Student: The target is a PadR family transcriptional regulator.

Target sequence: MDKQMDLLQGTLDMLILKAVSLGPLHGYGILLRIQQISKDRLEIQQGSLYPALYRLEHQGWIASEWGESENKRKAKYYRLTAAGKRKLQTEAEKWNRMADVIAGVLRSTPEEV

Starting binder: MMTKVEALLELLDRVAARDGASLSDEERDRFADARARLAGDAPDEEDWHEALDALHDFLTPDDFALLERVFNQ

Structure prediction before any mutation:
Amino acid sequence: MDKQMDLLQGTLDMLILKAVSLGPLHGYGILLRIQQISKDRLEIQQGSLYPALYRLEHQGWIASEWGESENKRKAKYYRLTAAGKRKLQTEAEKWNRMADVIAGVLRSTPEEV
Amino acid sequence: MMTKVEALLELLDRVAARDGASLSDEERDRFADARARLAGDAPDEEDWHEALDALHDFLTPDDFALLERVFNQ
Repeated sequence: MDKQMDLLQGTLDMLILKAVSLGPLHGYGILLRIQQISKDRLEIQQGSLYPALYRLEHQGWIASEWGESENKRKAKYYRLTAAGKRKLQTEAEKWNRMADVIAGVLRSTPEEV
Repeated sequence: MMTKVEALLELLDRVAARDGASLSDEERDRFADARARLAGDAPDEEDWHEALDALHDFLTPDDFALLERVFNQ
């Protein structure tokens, strides 16, 4: 069985916000950080990453500035804004509540119905 | 089927044709650097991401659609 899982629809933006909250990163670094934190269990499509970065920046949740990578290449670095921090907190809390609700349903027994 | 390098070169050309008169010297240099690396002997993922960074502020919905189609193959 493949240990990698496809991302649940609607979760990529939250994962990007989380990855950026752990320190500023260029775009490819965001993908690598999500893979690292998930222990390579999540597959992030590159074609989905950059539209999401554009969307999140347009909403004001991340901001970018030009910097220089270790290889002395020009790269855009993203940081979490104050609004992005609040958005991440709200979305993470909603996700945790949903995960708890779903887990409860899945653990239900005949005695509970 | 269009490769990732071909798609990025196409996008650099589209933006240059569409927005070239408005590009700053710095933006023009980023485009030139990105294009040169993609046209080089063996472009890698770092070269792809340099191009994507340079393009970031200029992509339209149609441009994003091309990007998604090629990079999500």

All structures and binding outcomes here are computational predictions, not assay results.

What does changing the binder's arginine 30 to tryptophan do to binding?

Tutor: It is predicted to weaken binding. Arg30, in helix 2, rests against the target's Trp66, and with tryptophan there the binder cannot be placed reliably. A rigid ring may fit less well than arginine's flexible, charged side chain. The starting design remains the incumbent.

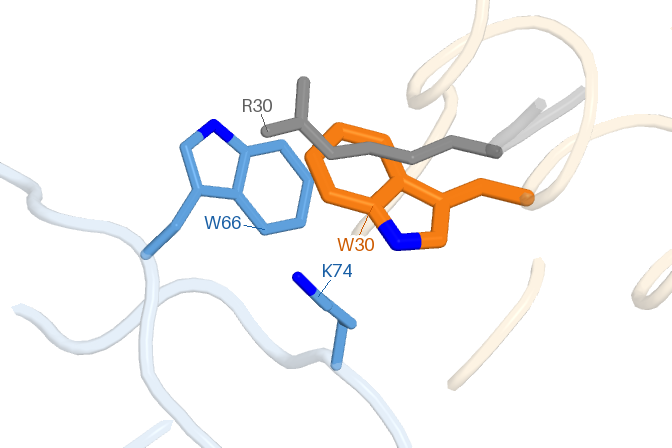
Arginine 30 to tryptophan near target Trp66 and Lys74, with the old side chain gray, the new one orange and target residues blue. Each close-up shows one of several predicted models, with close polar atoms joined by dashes; the description keeps to bonds found in a majority of the models.

Student: Would glutamate 45 to glutamine compromise the binder's hold?

Tutor: Unlikely; the predicted hold stays about the same. Either side chain, in helix 3, touches the target's Tyr28 and hydrogen bonds to its Tyr28 and Gln46, so the charge seems dispensable. The incumbent keeps Glu45.

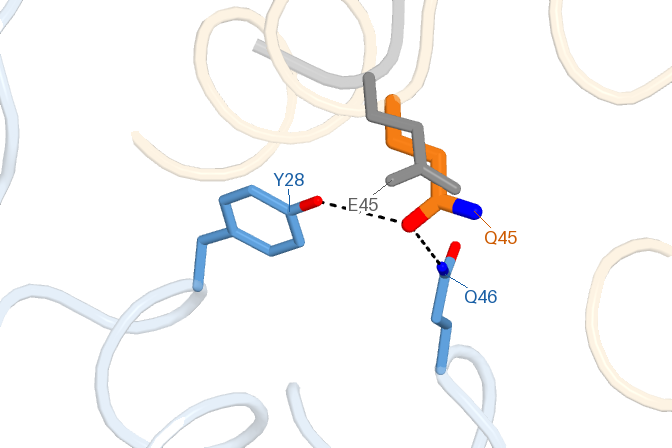
Glutamate 45 to glutamine, with target Tyr28 and Gln46.

Student: Could phenylalanine 71 to serine give a tighter hold?

Tutor: No, a looser one is expected. Phe71, in helix 4, covers the target's Gln46 and Gly47, whereas serine reaches only Gly47. The binder's His56 and Asn72 also lose touch with target Tyr54 and Gln45, respectively. The ring probably helps seat this end of the binder.

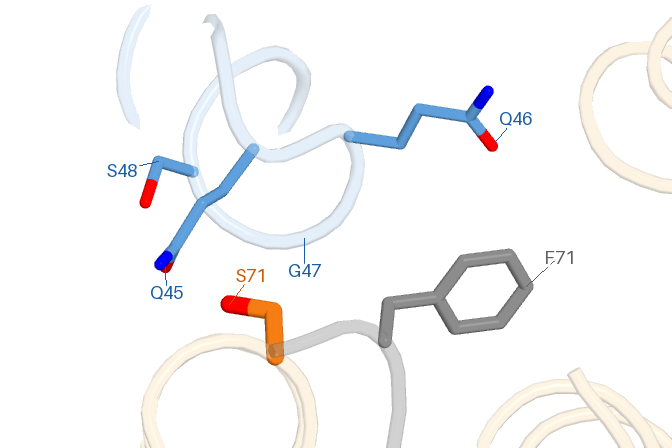
Phenylalanine 71 to serine, beside target Gln45 through Ser48.

Student: Relative to the incumbent, would arginine 30 to lysine with histidine 49 to methionine raise or lower binding?

Tutor: Lower it greatly, by prediction. In the incumbent, Arg30 meets the target's Trp66, while His49 in helix 3 lies against target Tyr28 and Tyr50 and hydrogen bonds to the latter. Methionine is a poor replacement for that bond, but the variant has no dependable modelled arrangement, and neither substitution can be blamed alone.

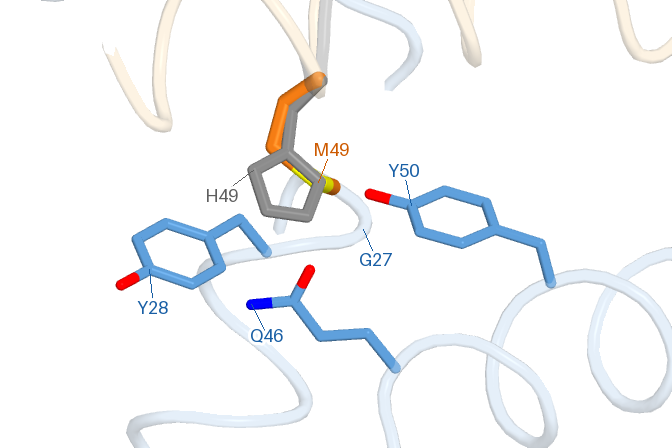
Histidine 49 to methionine, laid onto the earlier design's pose near target Tyr28, Gln46 and Tyr50.

Student: What does aspartate 53 to tryptophan do to binding?

Tutor: It weakens predicted binding severely. Asp53, in helix 3, fits against the target's Trp66 and Lys76 and hydrogen bonds to that lysine's backbone. The variant finds no convincing placement, plausibly because tryptophan is too large and cannot accept that bond.

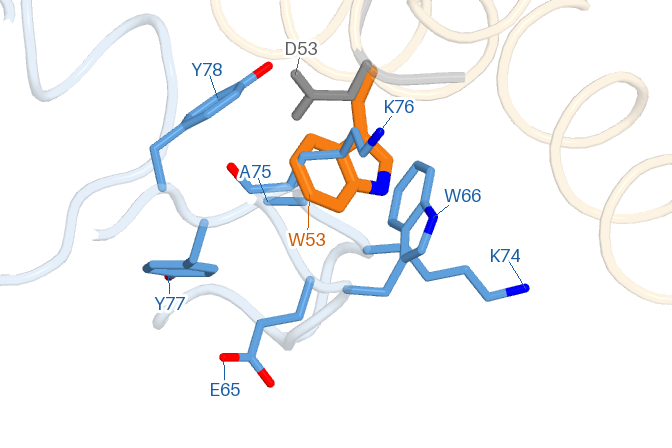
Aspartate 53 to tryptophan, laid onto the earlier design's pose near target Trp66, Lys76 and Tyr78.

Student: Would arginine 30 to leucine with histidine 49 to leucine compromise the hold?

Tutor: Yes, the predicted loss is large, and how this variant would sit is unclear. Leucine offers neither a cation beside the target's Trp66 nor a hydrogen bond to its Tyr50. Either loss could contribute.

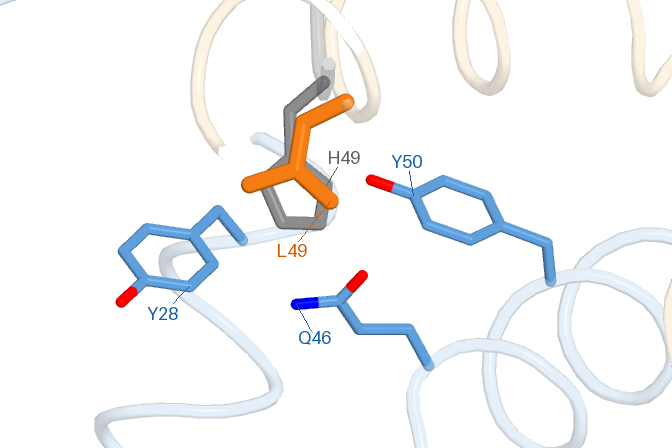
Histidine 49 to leucine, with target Tyr28, Gln46 and Tyr50.

Student: Could asparagine 72 to tyrosine tighten the hold?

Tutor: No, the modelled hold is looser. Asn72, in the binder's terminal loop, nestles against target Gln45 and Gly47 and hydrogen bonds to the glycine's backbone. With tyrosine the binding geometry becomes uncertain; a short amide may suit that close approach better than a long aromatic group.

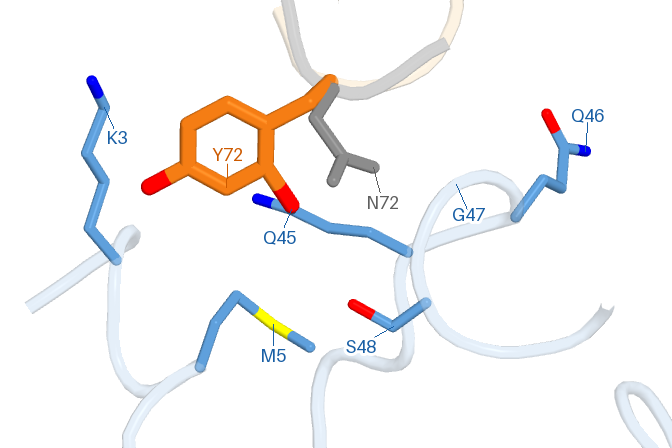
Asparagine 72 to tyrosine, near target Gln45, Gly47 and Ser48.

Student: Would arginine 30 to methionine with tryptophan 48 to glutamine be expected to raise or lower binding?

Tutor: Lower it, the predictions say. The binder's Trp48, in helix 3, only grazes the target's Gln46, while methionine removes the charge beside target Trp66. No trustworthy complex emerges, so the contacts cannot tell us which substitution matters.

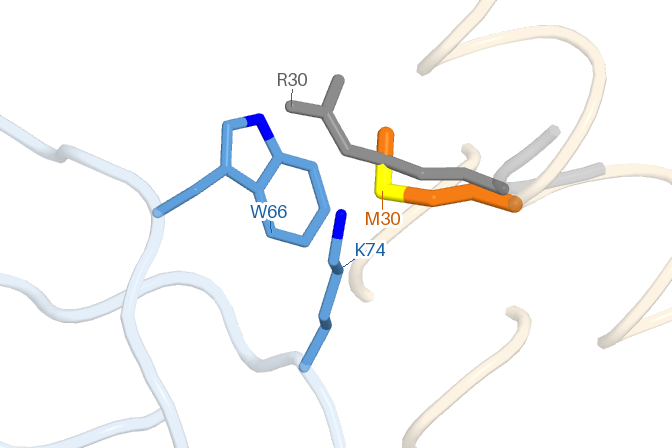
Arginine 30 to methionine, with target Trp66 and Lys74.

Student: What does alanine 16 to leucine do?

Tutor: Nothing notable; computed binding holds steady. Neither residue at this helix 1 position makes lasting contact with the target, so the extra hydrophobic bulk apparently has nothing there to engage. The starting design is still the incumbent.

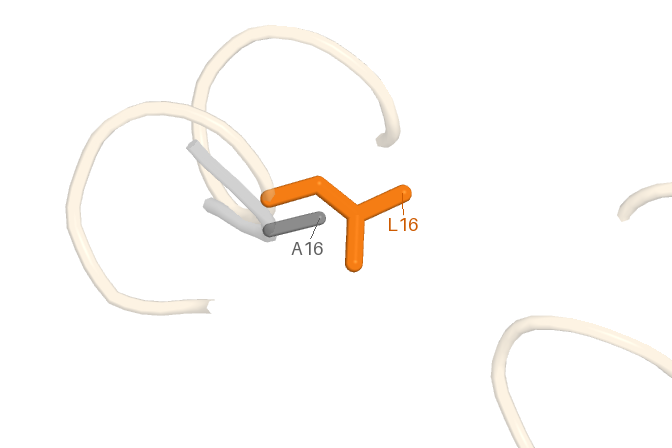
Alanine 16 to leucine, with no target residue close enough to draw.

Student: Would glutamate 46 to glutamine with histidine 49 to serine compromise the hold?

Tutor: Unlikely; it is predicted to stay similar. In helix 3, Glu46 touches the target's Asn71 and Arg73, hydrogen bonding to Asn71, whereas glutamine lies against target Tyr28. The binder's Ser49 gives up histidine's packing with target Tyr50 but keeps the hydrogen bond to it and the Tyr28 contact.

Elsewhere, binder His56 gains a hydrogen bond to target Lys76, while bonds to the target's Gln46 and Gly47 and a contact with its Tyr54 disappear. Keeping the Tyr50 bond may help explain the tolerance. Neither substitution is carried forward.

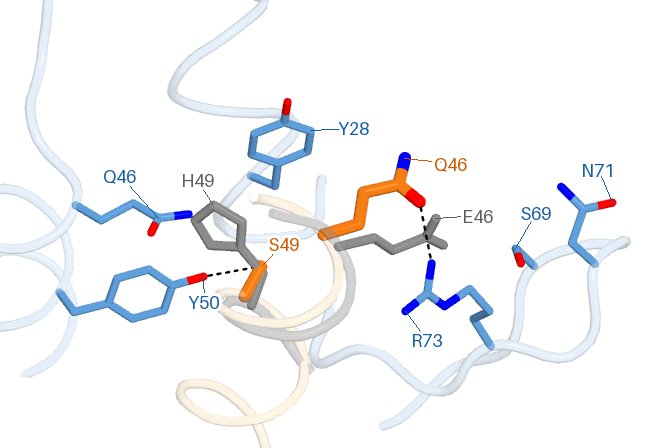
Histidine 49 to serine and glutamate 46 to glutamine, with target Tyr28, Tyr50, Asn71 and Arg73.

Student: Could methionine 1 to serine with arginine 37 to histidine give a tighter hold?

Tutor: Yes, a tighter hold is predicted. Arg37, in helix 2, puts a positive charge against the target's positive Arg73. Histidine, usually neutral, keeps the contact without that repulsion, and binder Arg30 now also touches target Lys74. Position 1 has no stable target contact either way, so charge relief is the likelier explanation, though no variant isolates it. Both substitutions enter the incumbent.

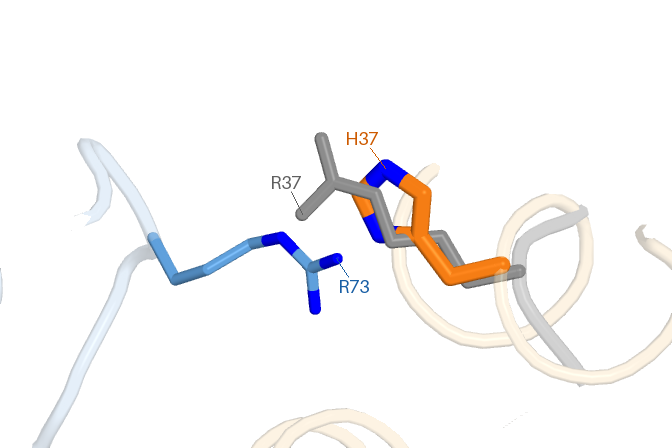
Arginine 37 to histidine, beside target Arg73.

Student: Relative to this incumbent, would histidine 49 to leucine alone raise or lower binding?

Tutor: It is expected to lower it. Here His49 contacts the target's Tyr28, Gln46 and Tyr50, with a hydrogen bond to Tyr50. Leucine retains only the Tyr28 contact. Together with the tolerated serine variant, this suggests that a polar partner for Tyr50 matters more than hydrophobic bulk.

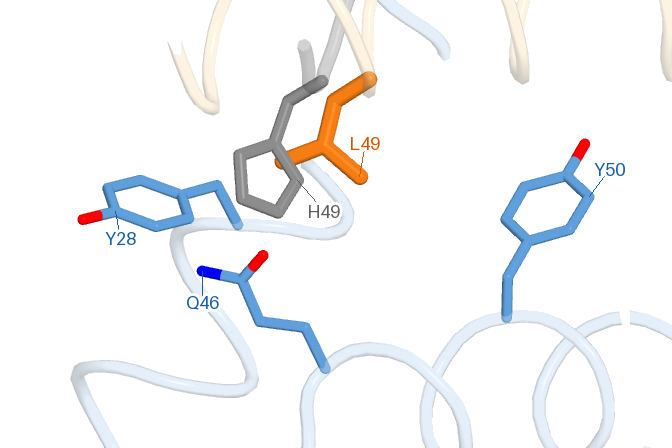
Histidine 49 to leucine, among target Tyr28, Gln46 and Tyr50.

Student: What does asparagine 72 to glutamine do to binding?

Tutor: It weakens modelled binding. In this incumbent, Asn72 touches the target's Gln45 and Gly47 and hydrogen bonds to its Gly47 backbone and Ser48. Glutamine merely brushes Ser48, and binder Arg30 loses target Lys74. One extra methylene seems enough to misplace the amide, which fits the loss with the larger tyrosine too.

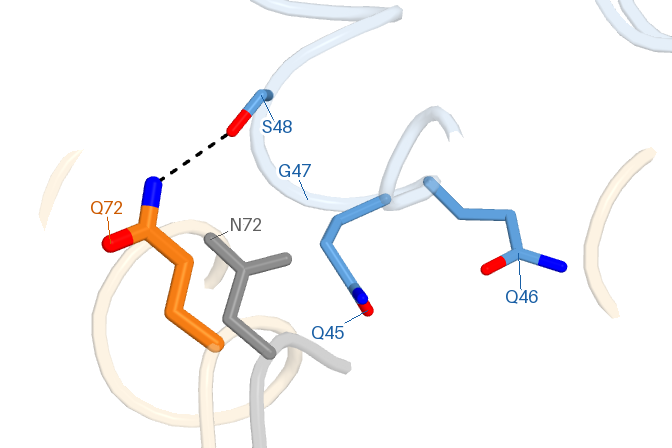
Asparagine 72 to glutamine, beside target Gln45 through Ser48.

Student: Would leucine 59 to methionine compromise the hold?

Tutor: Unlikely; the predicted hold tightens greatly. Leu59, in the loop between helices 3 and 4, has no persistent target contact, and methionine only skims the target's Tyr54. However, binder Phe64 gains contact with target Tyr50, and binder Leu67 with target Gly47. Flexible methionine may let helix 4 settle more snugly, though the contacts do not fully explain so large a gain. Met59 joins the incumbent.

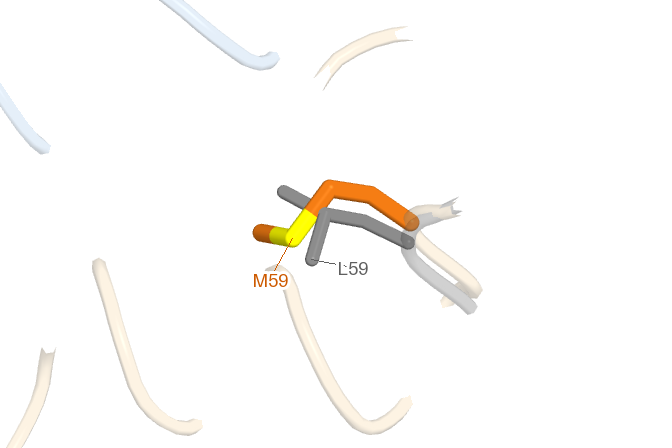
Leucine 59 to methionine, with no target residue near enough to draw.

Student: Could glutamate 46 to aspartate with leucine 52 to phenylalanine tighten the hold?

Tutor: No, a far looser hold is predicted. The shorter Asp46 keeps the hydrogen bond to the target's Asn71 but stops packing against that residue and target Arg73. In helix 3, Phe52 meets target Tyr50 as leucine does. Binder Phe64 loses that tyrosine, while binder Glu68 gains target Pro51. Reduced reach, crowding around Tyr50, or both could be responsible.

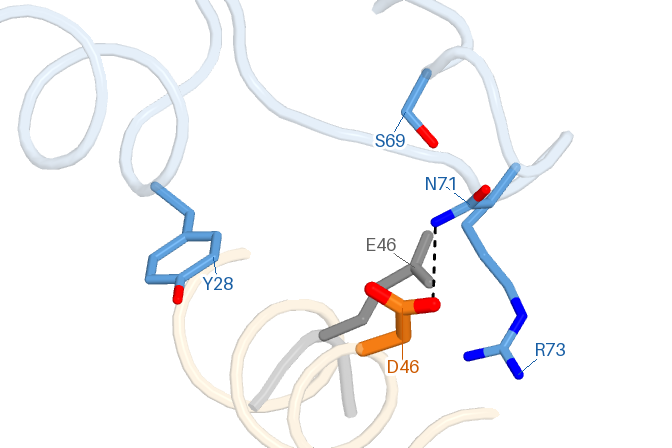
Glutamate 46 to aspartate, with target Tyr28, Ser69, Asn71 and Arg73.

Student: Would aspartate 53 to isoleucine raise or lower binding against the incumbent?

Tutor: Lower it sharply, by prediction. Asp53 here sits against the target's Trp66, Ala75 and Lys76, still bonded to the lysine's backbone. Isoleucine leaves the binder without a reliable placement. As it is much smaller than tryptophan and also fares badly, the polar bond probably matters beyond size alone.

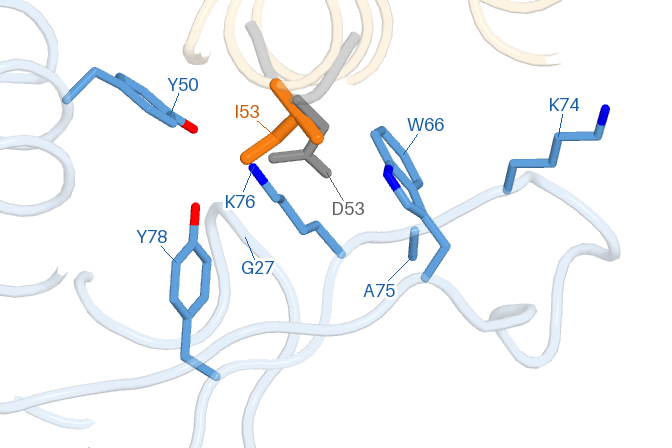
Aspartate 53 to isoleucine, near target Trp66, Ala75 and Lys76.

Student: What does histidine 56 to valine do to binding?

Tutor: It strengthens predicted binding. His56, in helix 3, contacts the target's Leu53, Tyr54 and Lys76 and hydrogen bonds to its Glu57 and Tyr78. Valine forgoes those bonds and tucks against target Tyr50, Tyr54 and Lys76. A compact hydrophobic group may suit these rings better, since buried hydrogen bonds do not always repay the cost of shedding water. The incumbent takes Val56.

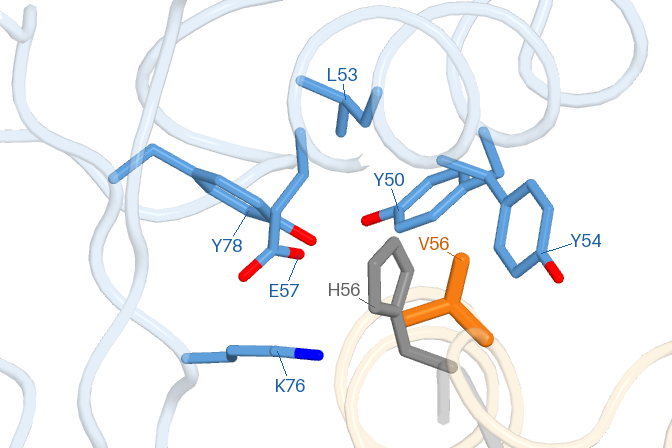
Histidine 56 to valine, among target Tyr50, Tyr54, Glu57, Lys76 and Tyr78.

Student: Would glutamate 50 to glutamine compromise the hold?

Tutor: Unlikely; the computed hold is about the same. In helix 3, Glu50 forms a salt bridge with the target's Arg73, and glutamine replaces it with a hydrogen bond. A neutral partner seems sufficient, perhaps because binder Asp47 also pairs with that arginine. Glu50 stays.

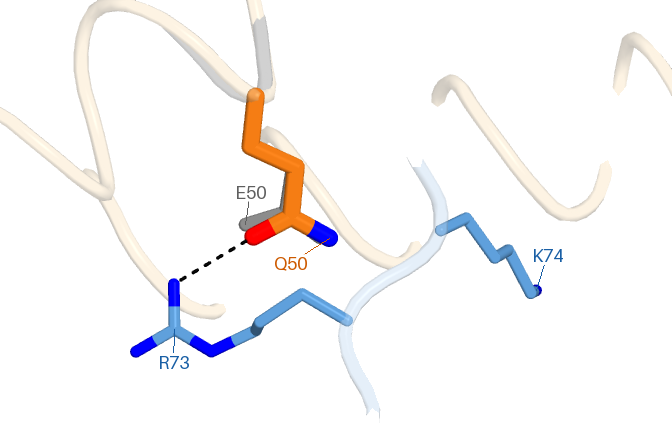
Glutamate 50 to glutamine, with target Arg73 and Lys74.

Student: Which design ranks best overall?

Tutor: The one combining methionine 1 to serine, arginine 37 to histidine, leucine 59 to methionine and histidine 56 to valine. It is predicted to bind far better than the start, with a confidently modelled interface.

Final binder: SMTKVEALLELLDRVAARDGASLSDEERDRFADARAHLAGDAPDEEDWHEALDALVDFMTPDDFALLERVFNQ

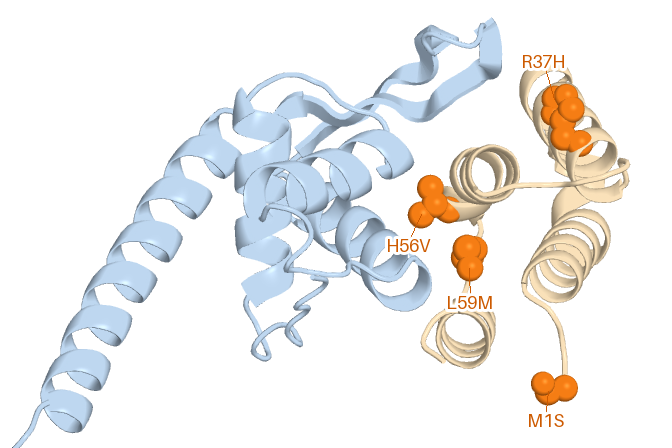
The final complex, with the target pale blue, the binder pale orange and side chains that differ from the start as orange spheres.

Student: What does this target want from a binder?

Tutor: The predictions favor short polar side chains where the target offers its backbone: Asp53 for target Lys76, and Asn72 for target Gly47. Around the target's Tyr50 and Tyr54, they favor a hydrogen bonding residue at binder position 49, compact valine at 56 and methionine nearby at 59. They also favor keeping Arg30 against target Trp66 and Phe71 against target Gln46. The target's Arg73 appears to prefer acidic or neutral polar neighbors, as with the binder's Glu46, Asp47 and His37, while binder positions 45 and 50 each tolerate a neutral amide.

They argue against hydrophobic replacements at 49 or 53, longer side chains at 72 and shrinking 71 to serine. Less certainly, because the evidence comes from paired substitutions, they discourage a positive charge at 37, and shortening 46 while enlarging 52.